Designing a helical minibinder against a phasin protein

A site built from helices rich in leucine, methionine and aromatic residues poses a double problem: a binder must cover an extended oily surface while accommodating the polar groups scattered along it. The target here is a phasin protein from a Bacteriovoracaceae bacterium, possibly a single domain of it. All structures and outcomes below are computed by a model, not measured.

Target sequence: MDQKAMIKQAFDFHKAALDNAYRNLVAIQDQAEKSVGLFLDRIPWMPEKSRQIIMEWGNLYKKGRDDLKRVMDDGYDKMESYLISAAEATQRASSQAQEAGQRAAQQARQTTRRTSQQTSRTATKARKAAAKSTGKS

Starting binder: DDDDDDDDEIDEILKLMEDVAERNPDSAAAKDFATHAKSFSDFILSFLDNNGELDEEEKKKVKSILKKILLIALPFVLLASSS

Computed backbone of the complex, before any changes:
């Protein structure tokens, strides 16, 4: 598994954990809001304006909670993107070094081939010269 | 020394979340958020310690983002504690 995939998988896990905790909190608070509403309905002397103010505070609270979740999601996404970008830069540097190494190895093999050909030609020349000196005179 | 200051600030925020959750043991949600914040912070800090690909300036930026995430997460622990 490459480093990018590892980062993405870890962030998927942690974002899912955050979403689950958030959904559980929302469910608990929705049940509490329902209970508050039922309680307020049983107060015969409760002014309707007072009930509206309480419900408006609840709505402002929920909006603030949801806005905080959105900002936190944005933070997670920015962190993930930053780490992935760093991993991509490192991977490009590693790939460039590997390509340079492959070119150097190819050049070395070409040099070795030329040296082997030169050595073979020198050996043939020496053998030919040796045959000439033993064969005549 | 500057890296120690960031780690100290992160630890302080996490301890505050833990303290709030401990003071409200009936709130499973407060415990869930505090546990998540700790787990996420441990993941990020361990990644920075084990990853030699980031220089110290980049690590400081990551820690700064982490602090901002934790400061935003702290209100969720408080909200869960009041539920």
């Amino acid at each position: 598994m490459d480093q990018k995939a590892m980062i993405k998988q870890a962030f998927d896990f942690h974002k899912a954990a955050l979403d689950n905790a958030y959904r559980n909190l929302v469910a608990i608070q929705d049940q509490a809001e329902k209970s508050v509403g039922l309680f307020l309905d049983r107060i015969p002397w409760m002014p309707e304006k007072s009930r509206q103010i309480i419900m408006e505070w609840g709505n402002l609270y929920k909006k603030g909670r949801d806005d905080l979740k959105r900002v936190m999601d944005d933070g997670y996404d920015k962190m993930e993107s930053y780490l992935i970008s760093a991993a991509e830069a490192t991977q490009r540097a590693s790939s460039q070094a590997q390509e340079a190494g492959q070119r150097a190895a190819q050049q070395a093999r070409q040099t070795t081939r030329r040296t082997s050909q030169q050595t073979s030609r020198t050996a043939t020349k020496a053998r030919k010269a040796a045959a000439k000196s033993t064969g005549k005179s | 020394d500057d890296d120690d200051d960031d780690d100290d600030e992160i630890d302080e925020i996490l301890k505050l979340m833990e303290d709030v959750a401990e003071r409200n043991p009936d709130s499973a949600a407060a415990k869930d958020f505090a546990t998540h914040a700790k787990s996420f912070s441990d993941f990020i800090l361990s990644f920075l310690d084990n990853n030699g690909e980031l220089d110290e300036e980049e690590k400081k930026k990551v820690k700064s983002i982490l602090k901002k995430i934790l400061l935003i997460a702290l209100p969720f622990v408080l909200l869960a504690s009041s539920s």

The 83-residue binder meets the target mainly through its second and third helices. Each trial alters the template, meaning the best design so far, and is compared with it. Changes are always in the binder, and target residues are labelled as such.

Problem 1. How does p.Ser39Thr/p.Phe40Tyr/p.Ile72Thr compare with the starting design?

Solution. It underperforms badly in silico, and the starting design remains the template. In helix 2, Ser39 grazes target His14 and Phe40 lies against target Phe11, His14 and Tyr76. In helix 3, Ile72 meets target Leu68, Val71 and Met72. The new hydroxyls at positions 40 and 72 may be costly to bury, but the variant has no reliable pose, and the changes cannot be judged separately.

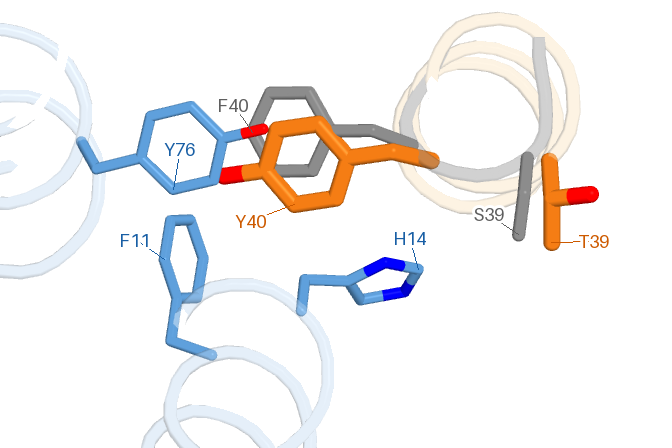
Changes p.Ser39Thr/p.Phe40Tyr laid onto the template's pose, with old side chains gray, new ones orange, and target Phe11, His14 and Tyr76 blue. Throughout, dashed lines are the polar contacts of just the one model drawn; the text goes by what most predictions agree on, which may be fewer bonds.

Problem 2. What does p.Phe33Val do in helix 2?

Solution. It roughly matches the template in silico and is not adopted. Phe33 rests on target Ala21 and Leu25, whereas the smaller valine only brushes target Leu18 and Ala21. The ring's packing appears dispensable in this template.

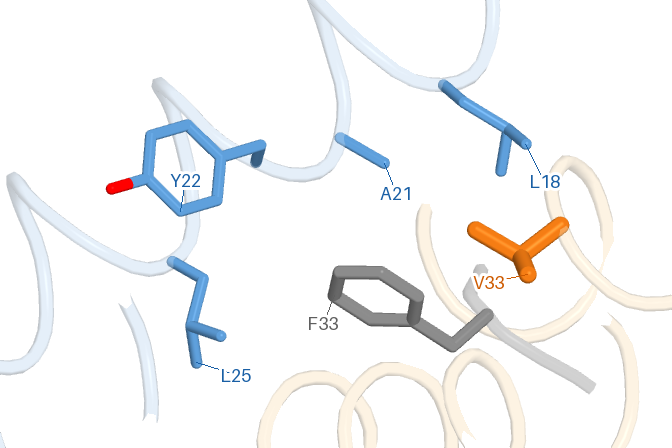
Change p.Phe33Val beside target Leu18, Ala21, Tyr22 and Leu25.

Problem 3. How does p.Phe40Val/p.Ile69Trp/p.Phe76Trp fare?

Solution. It underperforms by a wide margin in silico and is discarded. Valine removes the ring facing target Phe11, His14 and Tyr76. In helix 3, Ile69 already fits against target Met72, Gly75 and Tyr76, and Phe76 against target Tyr22, Leu68, Lys69 and Met72. Hollowing one helix while crowding the other could spoil the fit, though no dependable pose confirms this.

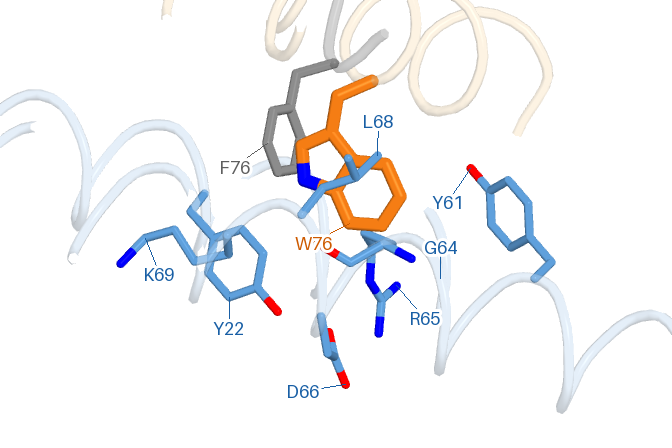
Change p.Phe76Trp overlaid on the template's pose, near target Tyr22, Arg65, Leu68 and Lys69.

Problem 4. What follows from p.Phe33Val/p.Ile65Thr?

Solution. The pair underperforms in silico, so the template stays. Ile65, in helix 3, contacts target Met79, and the variant cannot be placed with confidence. Since p.Phe33Val alone makes little difference, suspicion falls on the threonine, alone or in combination: a small polar side chain is probably a poor partner for methionine.

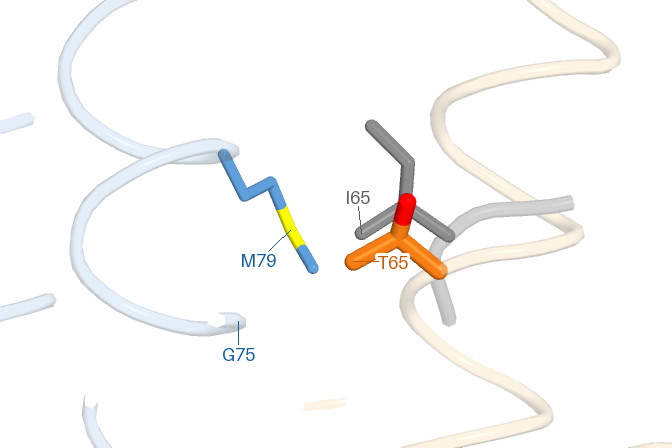
Change p.Ile65Thr with target Gly75 and Met79.

Problem 5. Where does p.Phe43Ala/p.Glu58Gln/p.Phe76Tyr stand?

Solution. In silico it underperforms heavily and is dropped. Alanine strips helix 2 of a ring covering target Ala10, Phe11 and His14. In helix 3, glutamine removes a charge beside target Tyr82, and tyrosine adds a hydroxyl to the ring near target Leu68 and Met72. Any of these could matter, and the new contacts are too uncertain to read.

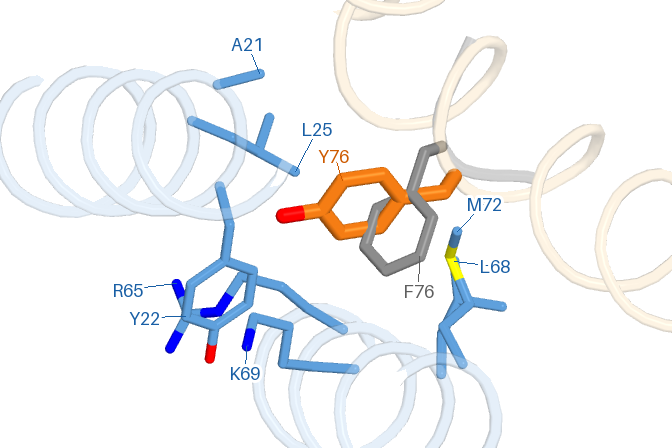
Change p.Phe76Tyr among target Tyr22, Leu25, Leu68 and Met72.

Problem 6. What is the effect of p.His36Asn in helix 2?

Solution. It greatly outperforms the template in silico and replaces it. His36 simply leans on target Ala17. Asn36 keeps that contact and forms hydrogen bonds to the backbone of target His14 and to target Tyr76, while binder Phe33 gains target Tyr22. A compact amide can both donate and accept hydrogen bonds, and probably fits these polar groups better than the bulkier imidazole.

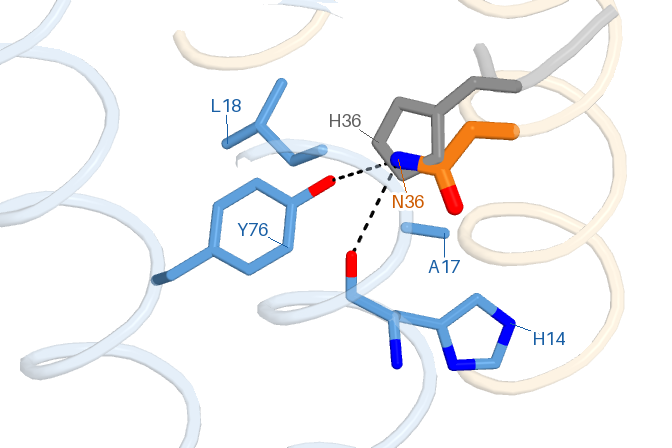
Change p.His36Asn with target His14, Ala17, Leu18 and Tyr76.

Problem 7. How does helix 2 respond to p.Phe33Tyr/p.Ile44Gln?

Solution. The variant underperforms severely in silico and is set aside. In the template, Phe33 sits among target Leu18, Ala21, Tyr22 and Leu25, and Ile44 touches target Phe11 and Met79. Both changes put polar groups in oily surroundings, where they may shed water without finding new partners. No trustworthy pose is available to check this.

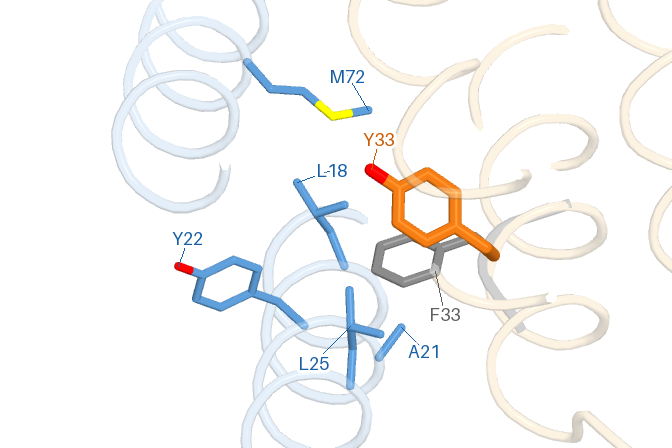
Change p.Phe33Tyr placed on the template's pose, near target Leu18, Ala21, Tyr22 and Leu25.

Problem 8. What comes of p.Phe40Trp/p.Val62Leu?

Solution. It strongly underperforms in silico, leaving the template unchanged. Phe40 nestles among target Phe11, His14 and Tyr76, and Val62, in helix 3, meets target Met79 and Leu83. Both replacements are hydrophobic but larger, so crowding is a plausible cause, although the variant's placement is unresolved.

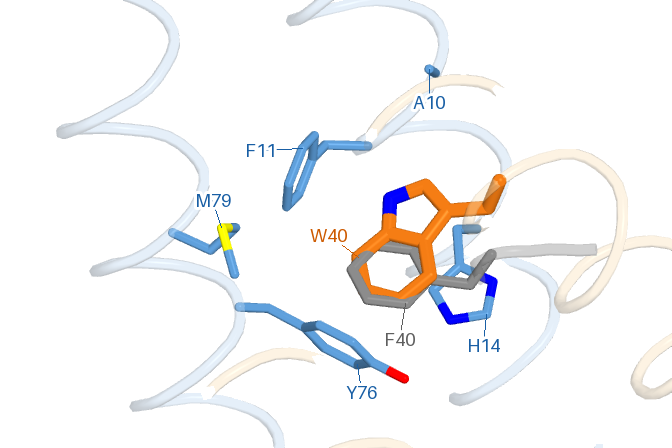
Change p.Phe40Trp beside target Phe11, His14, Tyr76 and Met79.

Problem 9. How does p.Asn36Leu/p.Phe47Gln compare?

Solution. It underperforms sharply in silico and is not kept. Leu36 still touches target Ala17, but its side chain cannot make asparagine's hydrogen bonds. Further along helix 2, Gln47 retains phenylalanine's contact with target Leu83 and loses target Ile7. Binder Phe33 also parts from target Tyr22, and binder Val62 from target Leu83. Lost polar bonds and lost packing may both contribute.

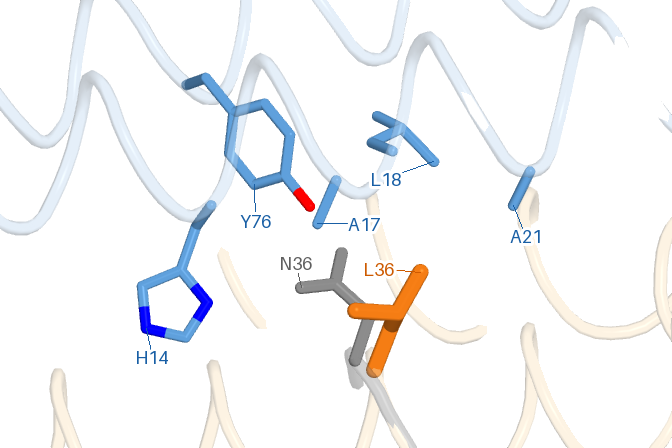
Change p.Asn36Leu near target His14, Ala17 and Tyr76.

Problem 10. What happens with p.Asp32Glu/p.Val62Leu?

Solution. This pair underperforms greatly in silico, and the template stands. In helix 2, position 32 trades faint contact with target Ala21 and Asn24 for faint contact with target Asn20. Position 62 moves from target Met79 and Leu83 to target Tyr82. Binder Phe33 slides from target Tyr22 and Leu25 toward target His14 and Ala17, and binder Phe43 loses target Phe11. Together, these small extensions seem to shift how the binder sits.

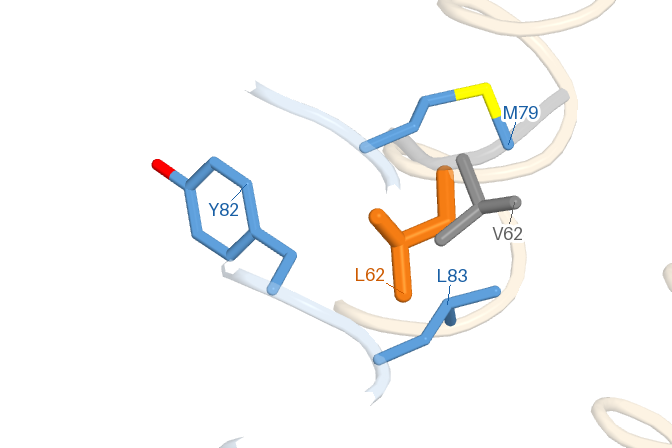
Change p.Val62Leu with target Met79, Tyr82 and Leu83.

Problem 11. What does p.Phe47Tyr do in helix 2?

Solution. It outperforms in silico and becomes the template. Tyrosine lies against target Ile7 and Leu83, as phenylalanine does. Elsewhere, binder Asn36 gains a hydrogen bond to the backbone of target Ala17, and binder Val62 loses target Leu83. Keeping the ring preserves its packing, but the local contacts do not explain the gain.

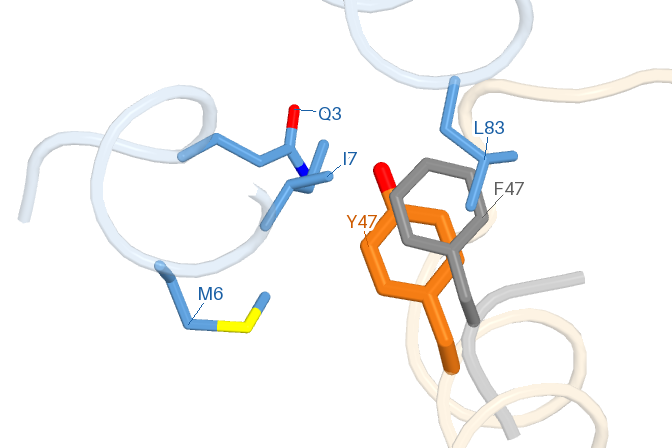
Change p.Phe47Tyr among target Gln3, Met6, Ile7 and Leu83.

Problem 12. How does p.Ile72Gly/p.Ala73Tyr fare in helix 3?

Solution. The pair outperforms in silico, and both changes are carried forward. Glycine gives up isoleucine's packing against target Leu68, Val71 and Met72, leaving only glancing contact. Where Ala73 reaches just target Met72, however, Tyr73 also reaches target Leu18 and Tyr76, hydrogen bonding to the latter. The tyrosine plausibly more than repays the loss, though neither change is tested alone.

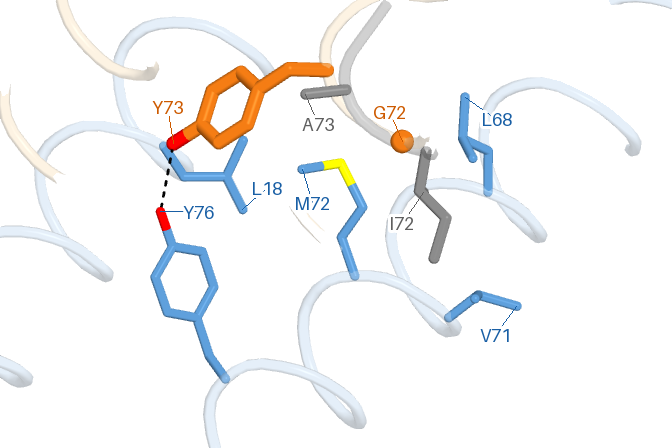
Changes p.Ile72Gly/p.Ala73Tyr with target Leu18, Leu68, Val71, Met72 and Tyr76.

Problem 13. What is the result of p.Glu58Trp in helix 3?

Solution. It underperforms drastically in silico and is rejected. Glu58 only skims target Tyr82, and the variant has no credible pose, so contacts do not account for the drop. The negative charge may matter for other reasons: glutamate is well suited to water and often stabilizes the beginning of a helix.

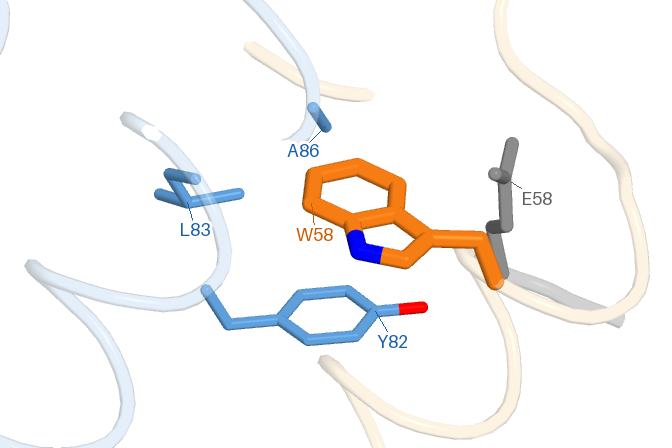
Change p.Glu58Trp laid onto the template's pose, beside target Tyr82, Leu83 and Ala86.

Problem 14. Where does p.Gly72Ala stand?

Solution. It runs about level in silico, and the template keeps glycine. Gly72 scarcely reaches target Leu68 and Met72, while alanine's methyl settles against that methionine. Alanine also generally favors helices, yet neither feature brings a clear benefit here.

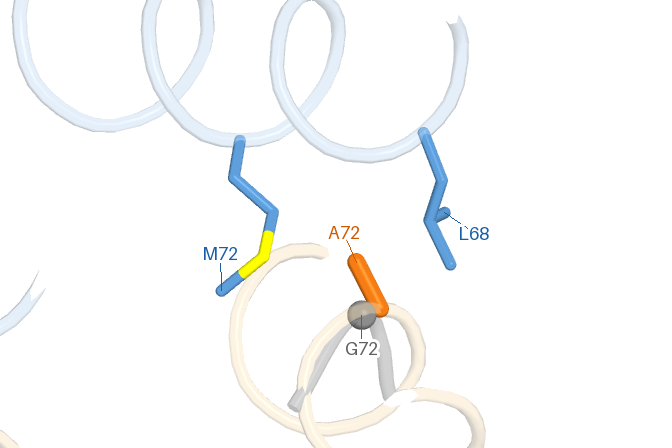
Change p.Gly72Ala next to target Leu68 and Met72.

Problem 15. What follows from p.Asn51Lys/p.Tyr73Pro?

Solution. In silico the variant underperforms by a large margin and is discarded. Loop residue Asn51 hydrogen bonds to target Gln3, a link the longer, charged lysine may not reproduce. Proline removes the ring contacting target Leu18, Met72 and Tyr76 and, lacking a backbone NH, may distort helix 3. Without a reliable pose, both explanations remain tentative.

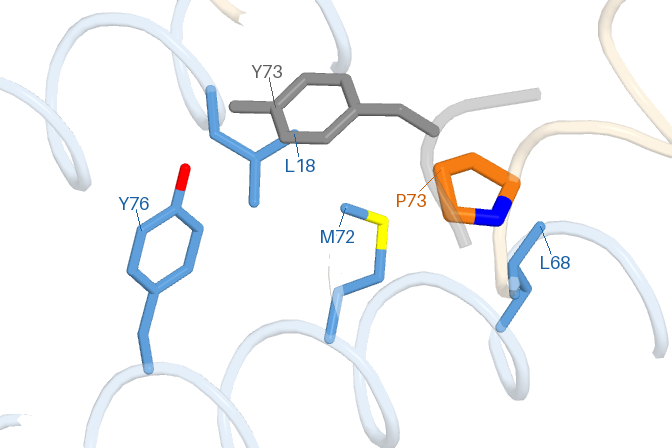
Change p.Tyr73Pro overlaid on the template's pose, with target Leu18, Met72 and Tyr76.

Problem 16. How does p.Phe40Asn/p.Glu58Leu/p.Ala80Leu compare?

Solution. It underperforms badly in silico, so none of the changes is kept. Asparagine puts a small polar group where a ring meets target Phe11, His14 and Tyr76. The leucines remove the charge near target Tyr82 and enlarge Ala80, which lightly touches target Leu25 from helix 3. The variant's position is uncertain, and no single cause can be assigned.

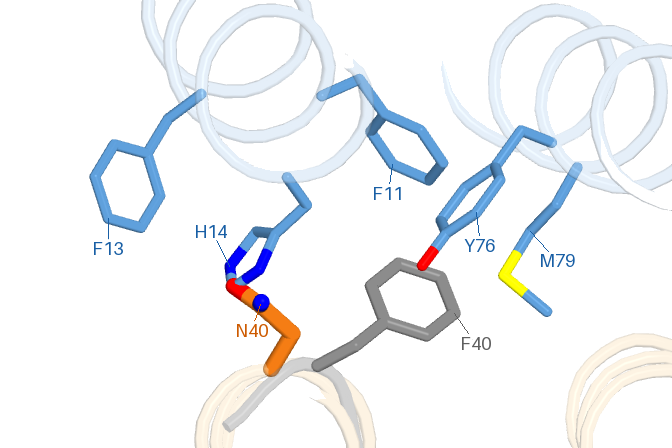
Change p.Phe40Asn placed on the template's pose, near target Phe11, His14 and Tyr76.

Problem 17. What comes of p.Leu54Tyr/p.Ile65Met/p.Leu79Met?

Solution. It outperforms in silico and takes over as the template. Loop residue Leu54 hardly reaches target Ala86, whereas Tyr54 rests on target Leu83 and Ala86. In helix 3, Met65 keeps target Met79 and adds target Tyr82, while binder Met79 keeps target Tyr61 and Arg65 and adds target Leu25. Binder Tyr47 gains target Gln3, though binder Val62 loses target Met79. A broad ring and flexible methionines probably extend coverage, but the credit belongs to the set.

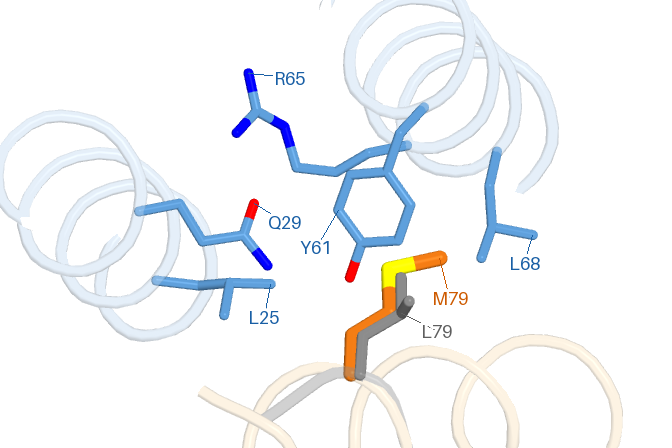
Change p.Leu79Met among target Leu25, Gln29, Tyr61 and Arg65.

Problem 18. What does p.Phe76Leu do in helix 3?

Solution. It is roughly on a par with the template in silico and is not adopted. Leucine holds the ring's contacts with target Tyr22, Leu68 and Met72 but loses target Leu25 and Lys69, while binder Asn36 gains packing against target His14. A sizeable hydrophobic side chain seems sufficient here.

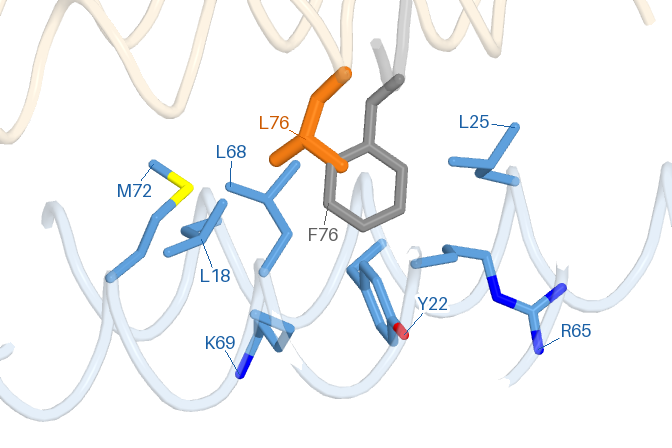
Change p.Phe76Leu with target Tyr22, Leu25, Leu68, Lys69 and Met72.

Problem 19. How does p.Glu58Met/p.Ala80Ile fare?

Solution. It underperforms heavily in silico and is dropped. Glu58 and Ala80 merely brush target Tyr82 and Leu25, respectively, and the variant cannot be confidently placed. Loss of the charge would fit the other trials at position 58, but crowding by the branched isoleucine is also possible.

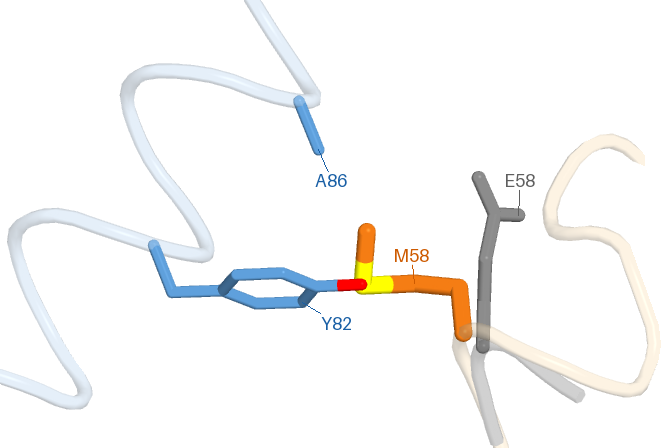
Change p.Glu58Met laid onto the template's pose, near target Tyr82 and Ala86.

The best design comes from trial 17 and carries p.His36Asn/p.Phe47Tyr/p.Leu54Tyr/p.Ile65Met/p.Ile72Gly/p.Ala73Tyr/p.Leu79Met. It far outperforms the starting design in silico, with a confidently predicted interface.

Final sequence: DDDDDDDDEIDEILKLMEDVAERNPDSAAAKDFATNAKSFSDFILSYLDNNGEYDEEEKKKVKSMLKKILLGYLPFVLMASSS

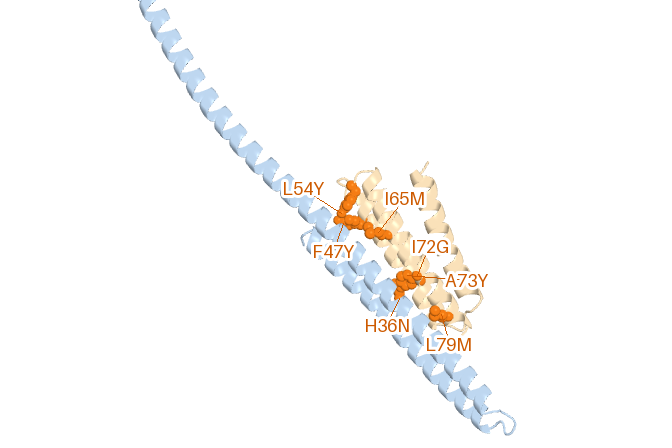
The whole final complex, with the target pale blue, the binder pale orange and side chains that differ from the start as orange spheres.

Against this target, the predictions favor a long hydrophobic face with well-placed polar groups. In helix 2, Phe40, Phe43 and Ile44 gather around target Phe11, and Phe33 covers the region around target Ala21. Position 36 does best with a small amide that hydrogen bonds to the target backbone. Position 47 favors tyrosine, which in the final model joins binder Asn51 in hydrogen bonding to target Gln3.

In the loop and helix 3, the predictions favor tyrosine at 54 against target Leu83, tyrosine at 73 against target Tyr76, and methionines at 65 and 79, although all of these arrive alongside other changes. Position 76 accepts phenylalanine or leucine, and position 72 can be glycine or alanine beside Tyr73.

The predictions argue for keeping Glu58, Phe40 and Val62, since every variant replacing one does far worse, though only p.Glu58Trp is tested alone. On the evidence of combined changes, they also discourage proline within helix 3, extra bulk at 80, and polar replacements at the oily positions 44 and 65.